# Fitting a nanobody to a Bradyrhizobium DUF6894 protein

The starting design is a nanobody that rests all three of its binding loops, CDR1 to CDR3, against its target, a DUF6894 domain-containing protein from Bradyrhizobium.

Starting nanobody: QVQLQESGGGLVQAGGSLRLSCAASERISPLYAVGWFRQGPGKEREFAAAITWYGGTTYYADSVKGRFTISRDNDKNTVYLQMNSLKPDDTAVYYCAAGRRYFFDDLGDEDSYTYWGQGTQVTVSS

Target: MPRYYFDLKDGNGTTPDEEGLDLRDLDAAQDEAARSLGGMAHDAVATLSGSGAEQMEIEVRDDAGPVMTVRFSFAISRNKVS

Computed backbone of the complex, before any changes:
């Protein structure tokens, strides 16, 4: 099976995935990245307060280099200050 | 391959406190959560607490909520379980576990966790 690496990119910079995961094909890697990002986004949104924005992405790599990027962005624009 | 090592177990009197540590052998990915499970004498292993590595969101079993606090130190690659107001029923082997975080994962489900420590004994005397 190909090995895929899931690097997180967010406001704090890039956190490389040094372990990786053996997955059968690119569709499986996409599902893994999207589902992982969804869970992380859920957790990040739960800590937001007031107006704000959150952006995070996972860059998926194989041994030959980058193969896809999955992005999540979220923004709250409050029209009432208090 | 991540190895998890628990420490901080021991004997304590009811009403006392202990702090468990779980040190990981490698940097824990933000894609992971770390949990504590426990198995008392003659009982099935049960969920106690979990923390997501990204965001630091915490989850607790009802039986420990308000008494136990899970936390993490990213720089030390370590998770802590502060156990206060201990009762004899808290007597168990406590296991640290780590697994990938998915949007709809049940962090109380053992099957969500891939890596497990060997456990540390906590004994609460009356």

Numbering runs sequentially along each chain, with no antibody scheme. In CDR1, Pro30 lies against target Leu8 and Thr15, and Leu31 against Met40. In CDR2, Tyr54 meets target Leu8, Met40 and Met56 and hydrogen-bonds to Asp10, while Thr52 and Tyr59 hydrogen-bond to Asp43. CDR3 follows a helical stretch of the target, where Arg100 pairs with target Glu32 and Arg101 with Asp43, with Tyr102 and Phe103 alongside.

Each effect reported here rests on a prediction of the interface, so structures and outcomes alike are computed, not measured. Every round mutates the current lead, the best nanobody so far.

## Round 1

What does Gly55Arg do in CDR2?

Result: Computed binding goes up. Glycine has no lasting partner, whereas arginine leans on target Ala44 and forms a salt bridge with Glu54, a likely source of the gain. The mutation joins the current lead.

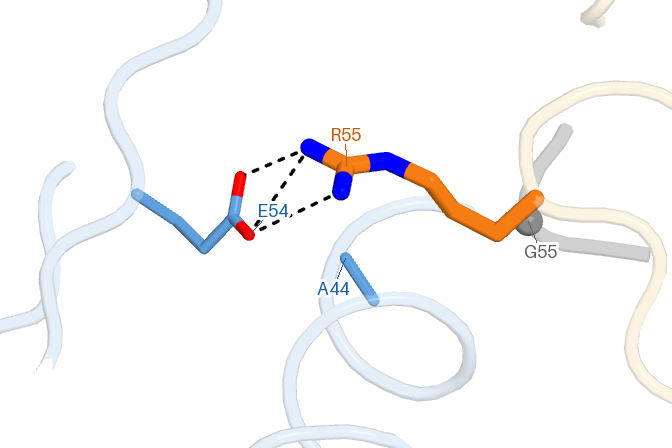
Gly55Arg beside target Ala44 and Glu54, with the old residue gray, the new one orange and target residues blue. The close-ups each come from a single predicted structure, whose polar contacts are dashed; the text counts only contacts that most of the models share.

## Round 2

What if Arg55Asp reverses that charge?

Result: Computed binding goes down sharply, so Arg55 stays. Aspartate hydrogen-bonds to the backbone of target Ala44, but gives up the Glu54 bridge and sits near Asp43, where the negative charges probably repel.

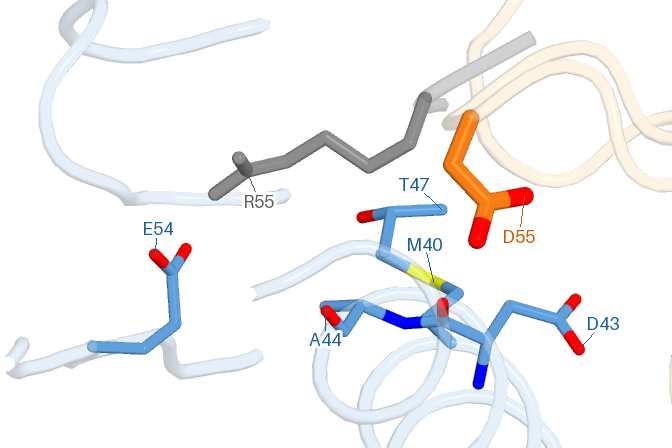
Arg55Asp with target Asp43, Ala44 and Glu54.

## Round 3

How does Thr52Ile fare in CDR2?

Result: It lowers computed binding and is set aside. Both side chains touch target Asp43, but isoleucine lacks a hydroxyl, which plausibly makes it a poorer neighbor for a charged group.

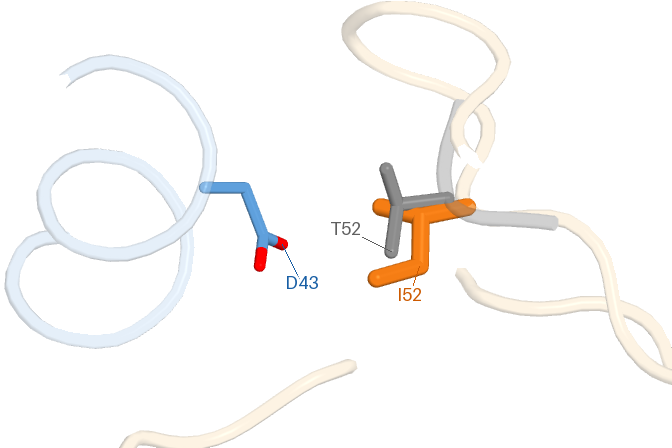
Thr52Ile next to target Asp43.

## Round 4

What follows from Tyr102Gln in CDR3?

Result: Computed binding holds about level, and tyrosine stays. Tyrosine lies against target Glu32, Arg35 and Ser36 and hydrogen-bonds to Glu32. Glutamine retains that bond and the Arg35 contact. Binder Arg100 loses its Glu32 bridge at no evident net cost.

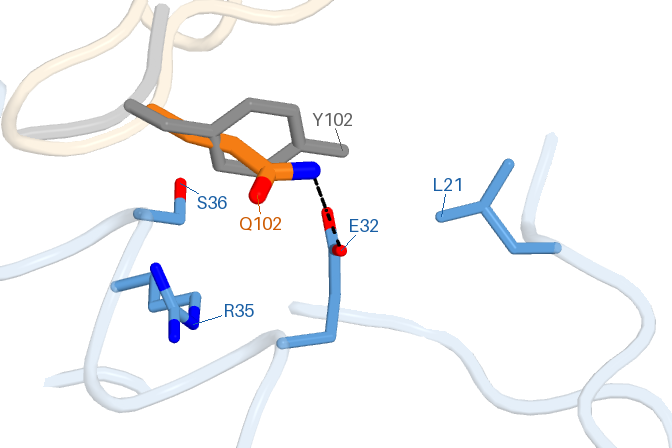
Tyr102Gln near target Glu32, Arg35 and Ser36.

## Round 5

And the shorter amide, Tyr102Asn?

Result: Again computed binding hardly moves, leaving the current lead in place. Asparagine keeps only the contact with target Arg35, while binder Arg100 trades target Glu32 for Glu19. Tyrosine's hydrogen bond seems dispensable.

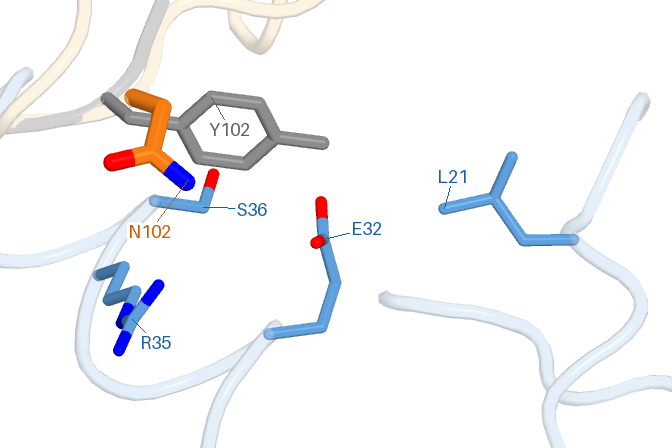
Tyr102Asn with target Glu32, Arg35 and Ser36.

## Round 6

What happens when Leu31His puts a polar ring in CDR1?

Result: Computed binding rises, and His31 is carried forward. Leucine touches only target Met40. Histidine keeps that contact, rests against Phe6, and hydrogen-bonds to Ser36 and the Phe6 backbone, suggesting that this partly oily site also rewards polar atoms. Elsewhere, binder Thr52 bonds to target Asp43, and binder Arg100 gains a bridge to Glu19.

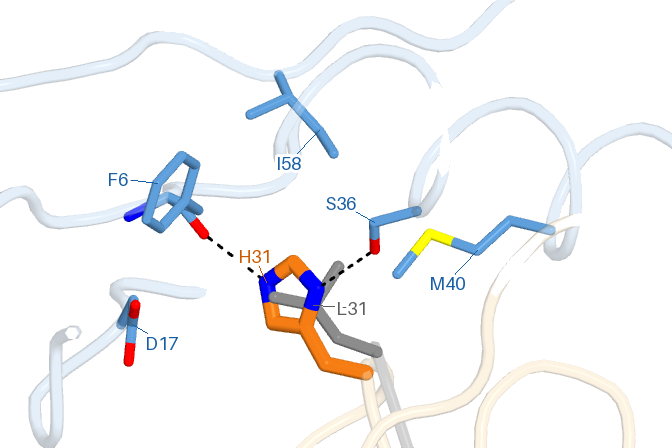
Leu31His among target Phe6, Ser36 and Met40.

## Round 7

What is the effect of Arg101His in CDR3?

Result: Computed binding is essentially unchanged, and Arg101 remains. The salt bridge to target Asp43 gives way to contact with Gly39. Binder Thr57 picks up a hydrogen bond to Asp43, which may compensate.

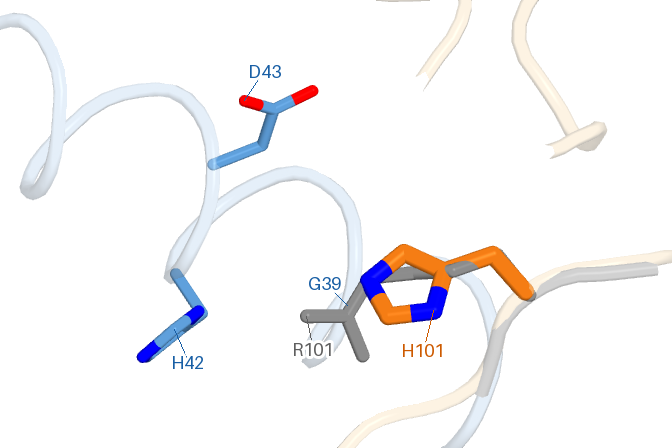
Arg101His beside target Gly39, His42 and Asp43.

## Round 8

What comes of shrinking a CDR2 side chain with Tyr54Ala?

Result: Computed binding falls steeply, so tyrosine is kept. Alanine still touches target Met40, but loses Leu8 and the hydrogen bond to Asp10. Binder Thr52 also loses its bond to target Asp43. A methyl group is probably too small to span this site.

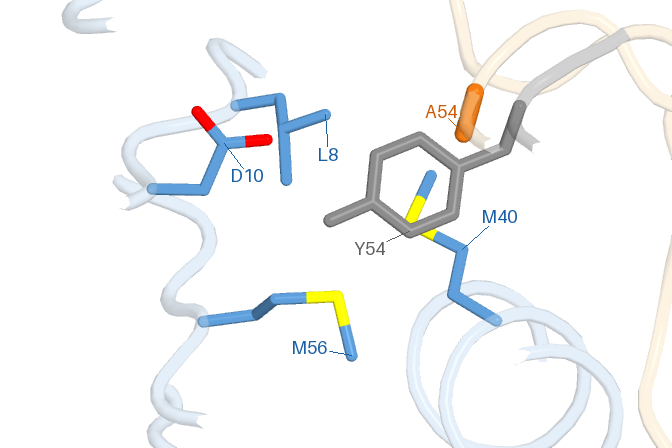
Tyr54Ala with target Leu8, Asp10, Met40 and Met56.

## Round 9

How does CDR3 respond to the negative charge of Tyr102Glu?

Result: There is little change in computed binding, and the mutation is not adopted. Glutamate loses tyrosine's hydrogen bond to target Glu32 and brings a like charge near it, but forms a salt bridge with Arg35. Attraction and repulsion may roughly cancel.

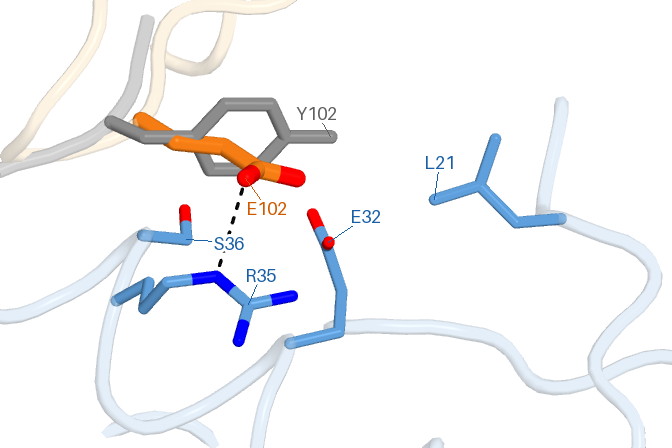
Tyr102Glu near target Glu32 and Arg35.

## Round 10

What if Arg100Ile makes a CDR3 position hydrophobic?

Result: Computed binding goes far down, and Arg100 stays. In the current lead, arginine bridges to target Asp17, Glu19 and Glu32 while touching Leu21. Isoleucine preserves only the Leu21 contact, so the lost charge pairing is the likely cause.

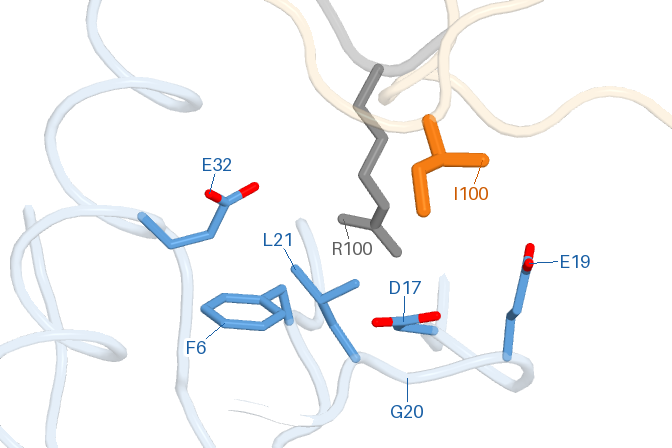
Arg100Ile among target Asp17, Glu19, Leu21 and Glu32.

## Round 11

Where does His31Ile, in CDR1, take the design?

Result: It brings a large drop in computed binding and is discarded. Isoleucine touches target Met40 but loses histidine's hydrogen bonds to Phe6 and Ser36. Binder Arg100 also lets go of target Glu19. As with leucine, hydrocarbon alone appears to leave the site's polar groups unserved.

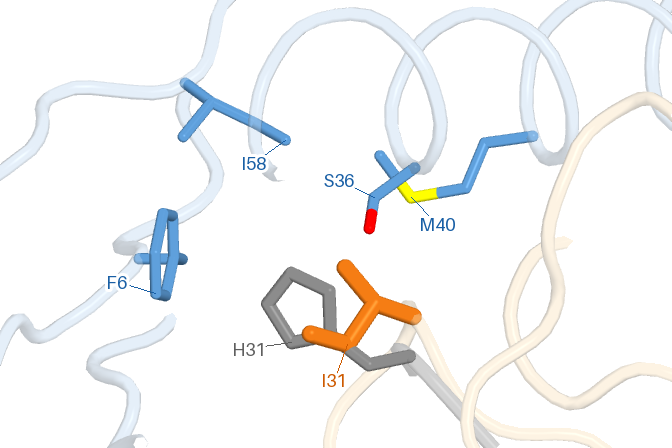
His31Ile with target Phe6, Ser36 and Met40.

## Round 12

What about exchanging rings in CDR3 with Tyr102His?

Result: Computed binding goes up, and His102 enters the current lead. Like tyrosine, histidine hydrogen-bonds to target Glu32 and lies against Glu32, Arg35 and Ser36. The smaller ring might fit more comfortably, but the contacts do not explain the gain.

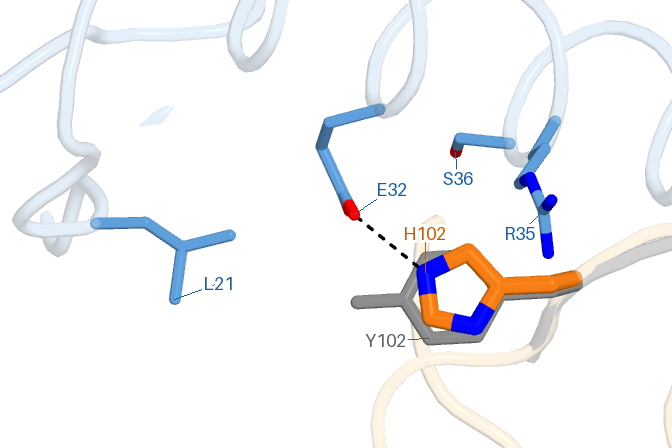
Tyr102His beside target Glu32, Arg35 and Ser36.

## Round 13

How does an aromatic ring, Arg100Phe, perform in CDR3?

Result: Computed binding drops heavily, so the current lead stands. Phenylalanine keeps target Leu21 and adds Phe6 and Ser36, but forfeits the bridges to Asp17 and Glu19. Binder Glu26 also ends up near the like-charged target Glu19. Extra packing apparently cannot replace the positive charge.

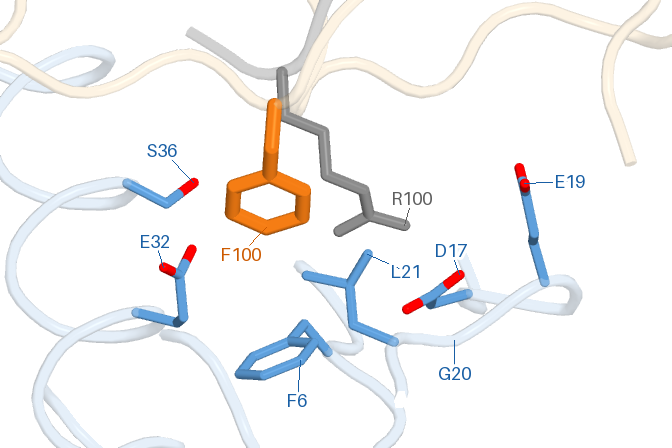
Arg100Phe among target Phe6, Asp17, Glu19, Leu21 and Ser36.

## Round 14

What happens with Arg100Lys, which keeps the charge?

Result: Computed binding goes down, and arginine is retained. Lysine only grazes target Glu19, Leu21 and Glu32, without arginine's salt bridges, and binder Tyr115 loses its hydrogen bond to Glu19. Arginine's longer reach and forked tip probably matter alongside its charge.

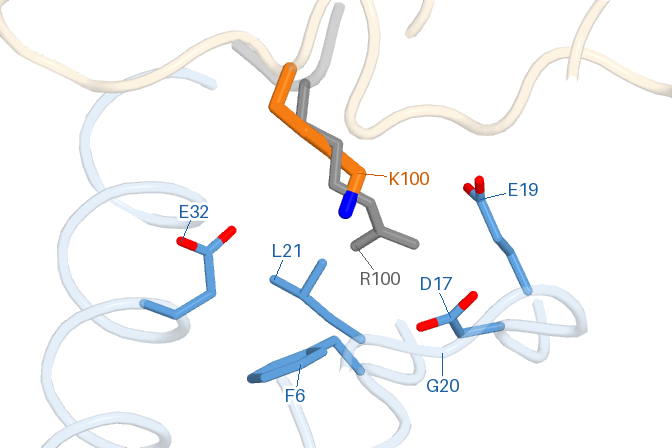
Arg100Lys with target Asp17, Glu19, Leu21 and Glu32.

## Round 15

What does a positive charge, Tyr32Lys, do in CDR1?

Result: It sends computed binding down, so Tyr32 stays. Tyrosine's hydrogen bond to target Glu19 becomes a salt bridge, and binder Arg100 gains a bond to the backbone of target Gly20. These favorable-looking contacts leave the decline unexplained; a new salt bridge guarantees nothing.

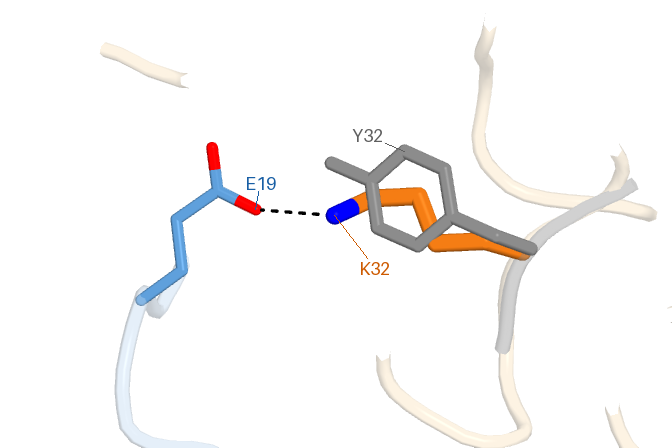
Tyr32Lys next to target Glu19.

## Round 16

How does Arg100Leu compare with the current lead?

Result: Computed binding is lower, and the mutation is dropped. Leucine holds on to target Leu21 but cannot pair with Asp17 or Glu19, again the probable cost. The contacts do not show why this penalty is milder than those for isoleucine and phenylalanine.

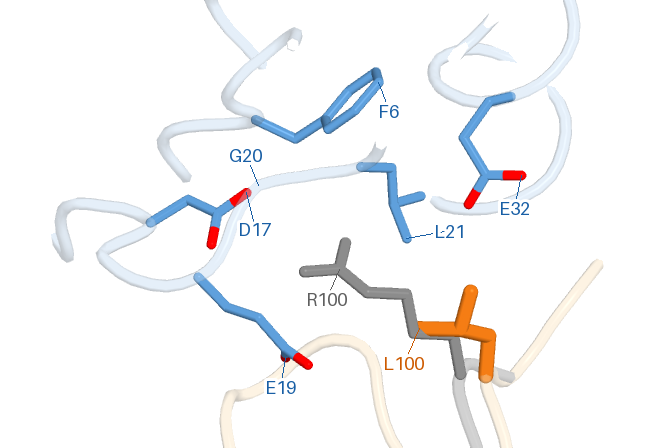
Arg100Leu near target Asp17, Glu19 and Leu21.

## Round 17

What does Arg55Lys do in CDR2?

Result: Computed binding stays about where it is, and Arg55 is kept. Lysine reproduces arginine's contacts with target Asp43 and Ala44 and its bridge to Glu54. Unlike position 100, this site seems to accept either long, positive side chain.

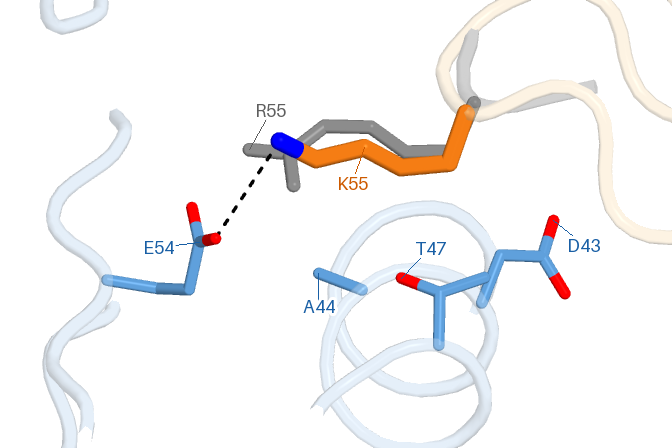
Arg55Lys with target Asp43, Ala44 and Glu54.

## Round 18

What if Arg55Gly restores the starting residue?

Result: Computed binding declines, so arginine remains. Without a side chain, the position loses hold of target Asp43, Ala44 and Glu54. This mirrors round 1 and suggests that Arg55 still contributes with both new histidines present.

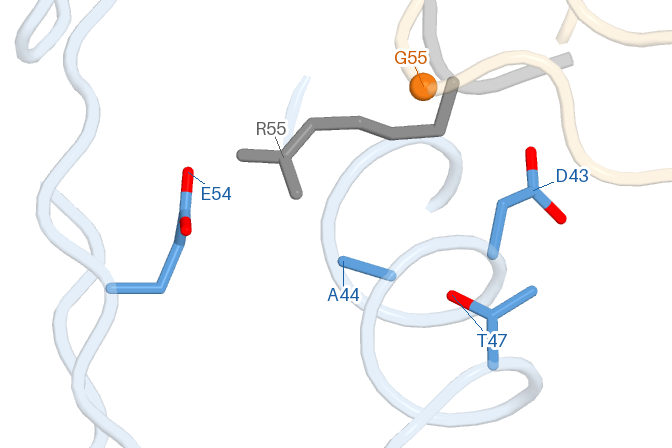
Arg55Gly beside target Asp43, Ala44 and Glu54.

## Round 19

What follows when Tyr54Met replaces a CDR2 ring with a flexible chain?

Result: Computed binding goes down by a wide margin, and Tyr54 stays. Methionine retains target Leu8, Met40 and Met56 but loses Asp10. As with alanine, binder Thr52 also loses its bond to target Asp43. Hydrophobic contact alone looks insufficient, though neither mutation separates the role of tyrosine's ring from that of its hydroxyl.

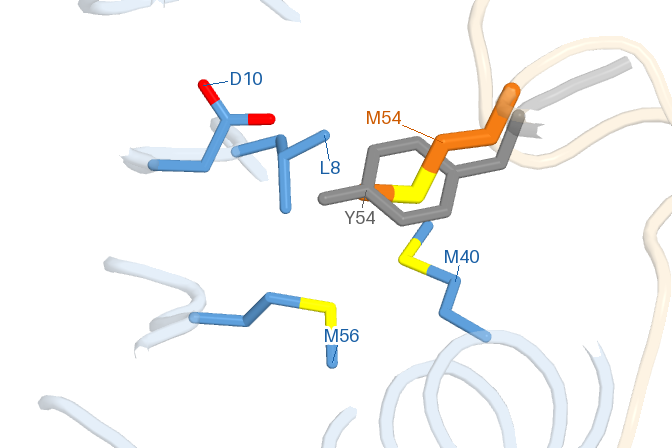
Tyr54Met among target Leu8, Asp10, Met40 and Met56.

## The final design

The best design overall is Leu31His + Gly55Arg + Tyr102His. Its computed binding is far above that of the start, and its interface is predicted with confidence.

Final nanobody: QVQLQESGGGLVQAGGSLRLSCAASERISPHYAVGWFRQGPGKEREFAAAITWYRGTTYYADSVKGRFTISRDNDKNTVYLQMNSLKPDDTAVYYCAAGRRHFFDDLGDEDSYTYWGQGTQVTVSS

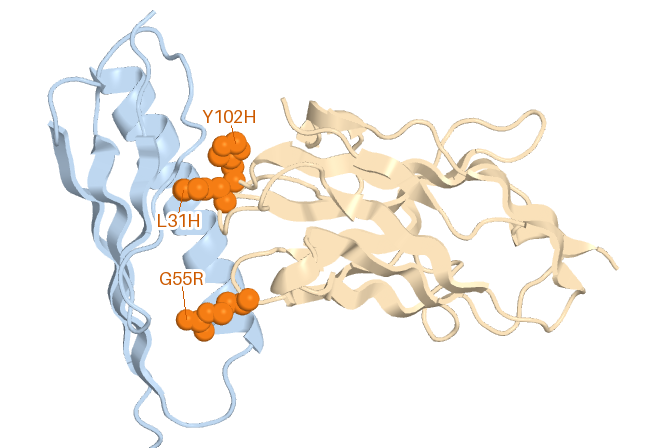
The final complex, with the target pale blue, the nanobody pale orange and the mutated His31, Arg55 and His102 side chains as orange spheres.

## What this target wants from a binder

The target offers an acidic surface mixed with hydrophobic patches, and the predictions favor side chains that pack while also making a polar link. In the binder, that means histidine at 31 for target Ser36 and the Phe6 backbone, and tyrosine at 54 to cover target Leu8, Met40 and Met56 while bonding to Asp10. They also favor arginine specifically at 100, facing target Asp17 and Glu19, and arginine or lysine at 55, facing target Glu54.

Binder position 102 tolerates varied polar residues, with histidine predicted best, and position 101 accepts histidine in place of arginine. Pro30, Tyr59, Phe103 and Tyr115 also touch the target, but their importance is untested.

The predictions argue against aspartate or glycine at 55, and against nonpolar replacements at 31, 52, 54 and 100. Nor do they favor positive charge indiscriminately: lysine lowers computed binding at both 32 and 100, so shape and reach appear to count even beside acidic partners.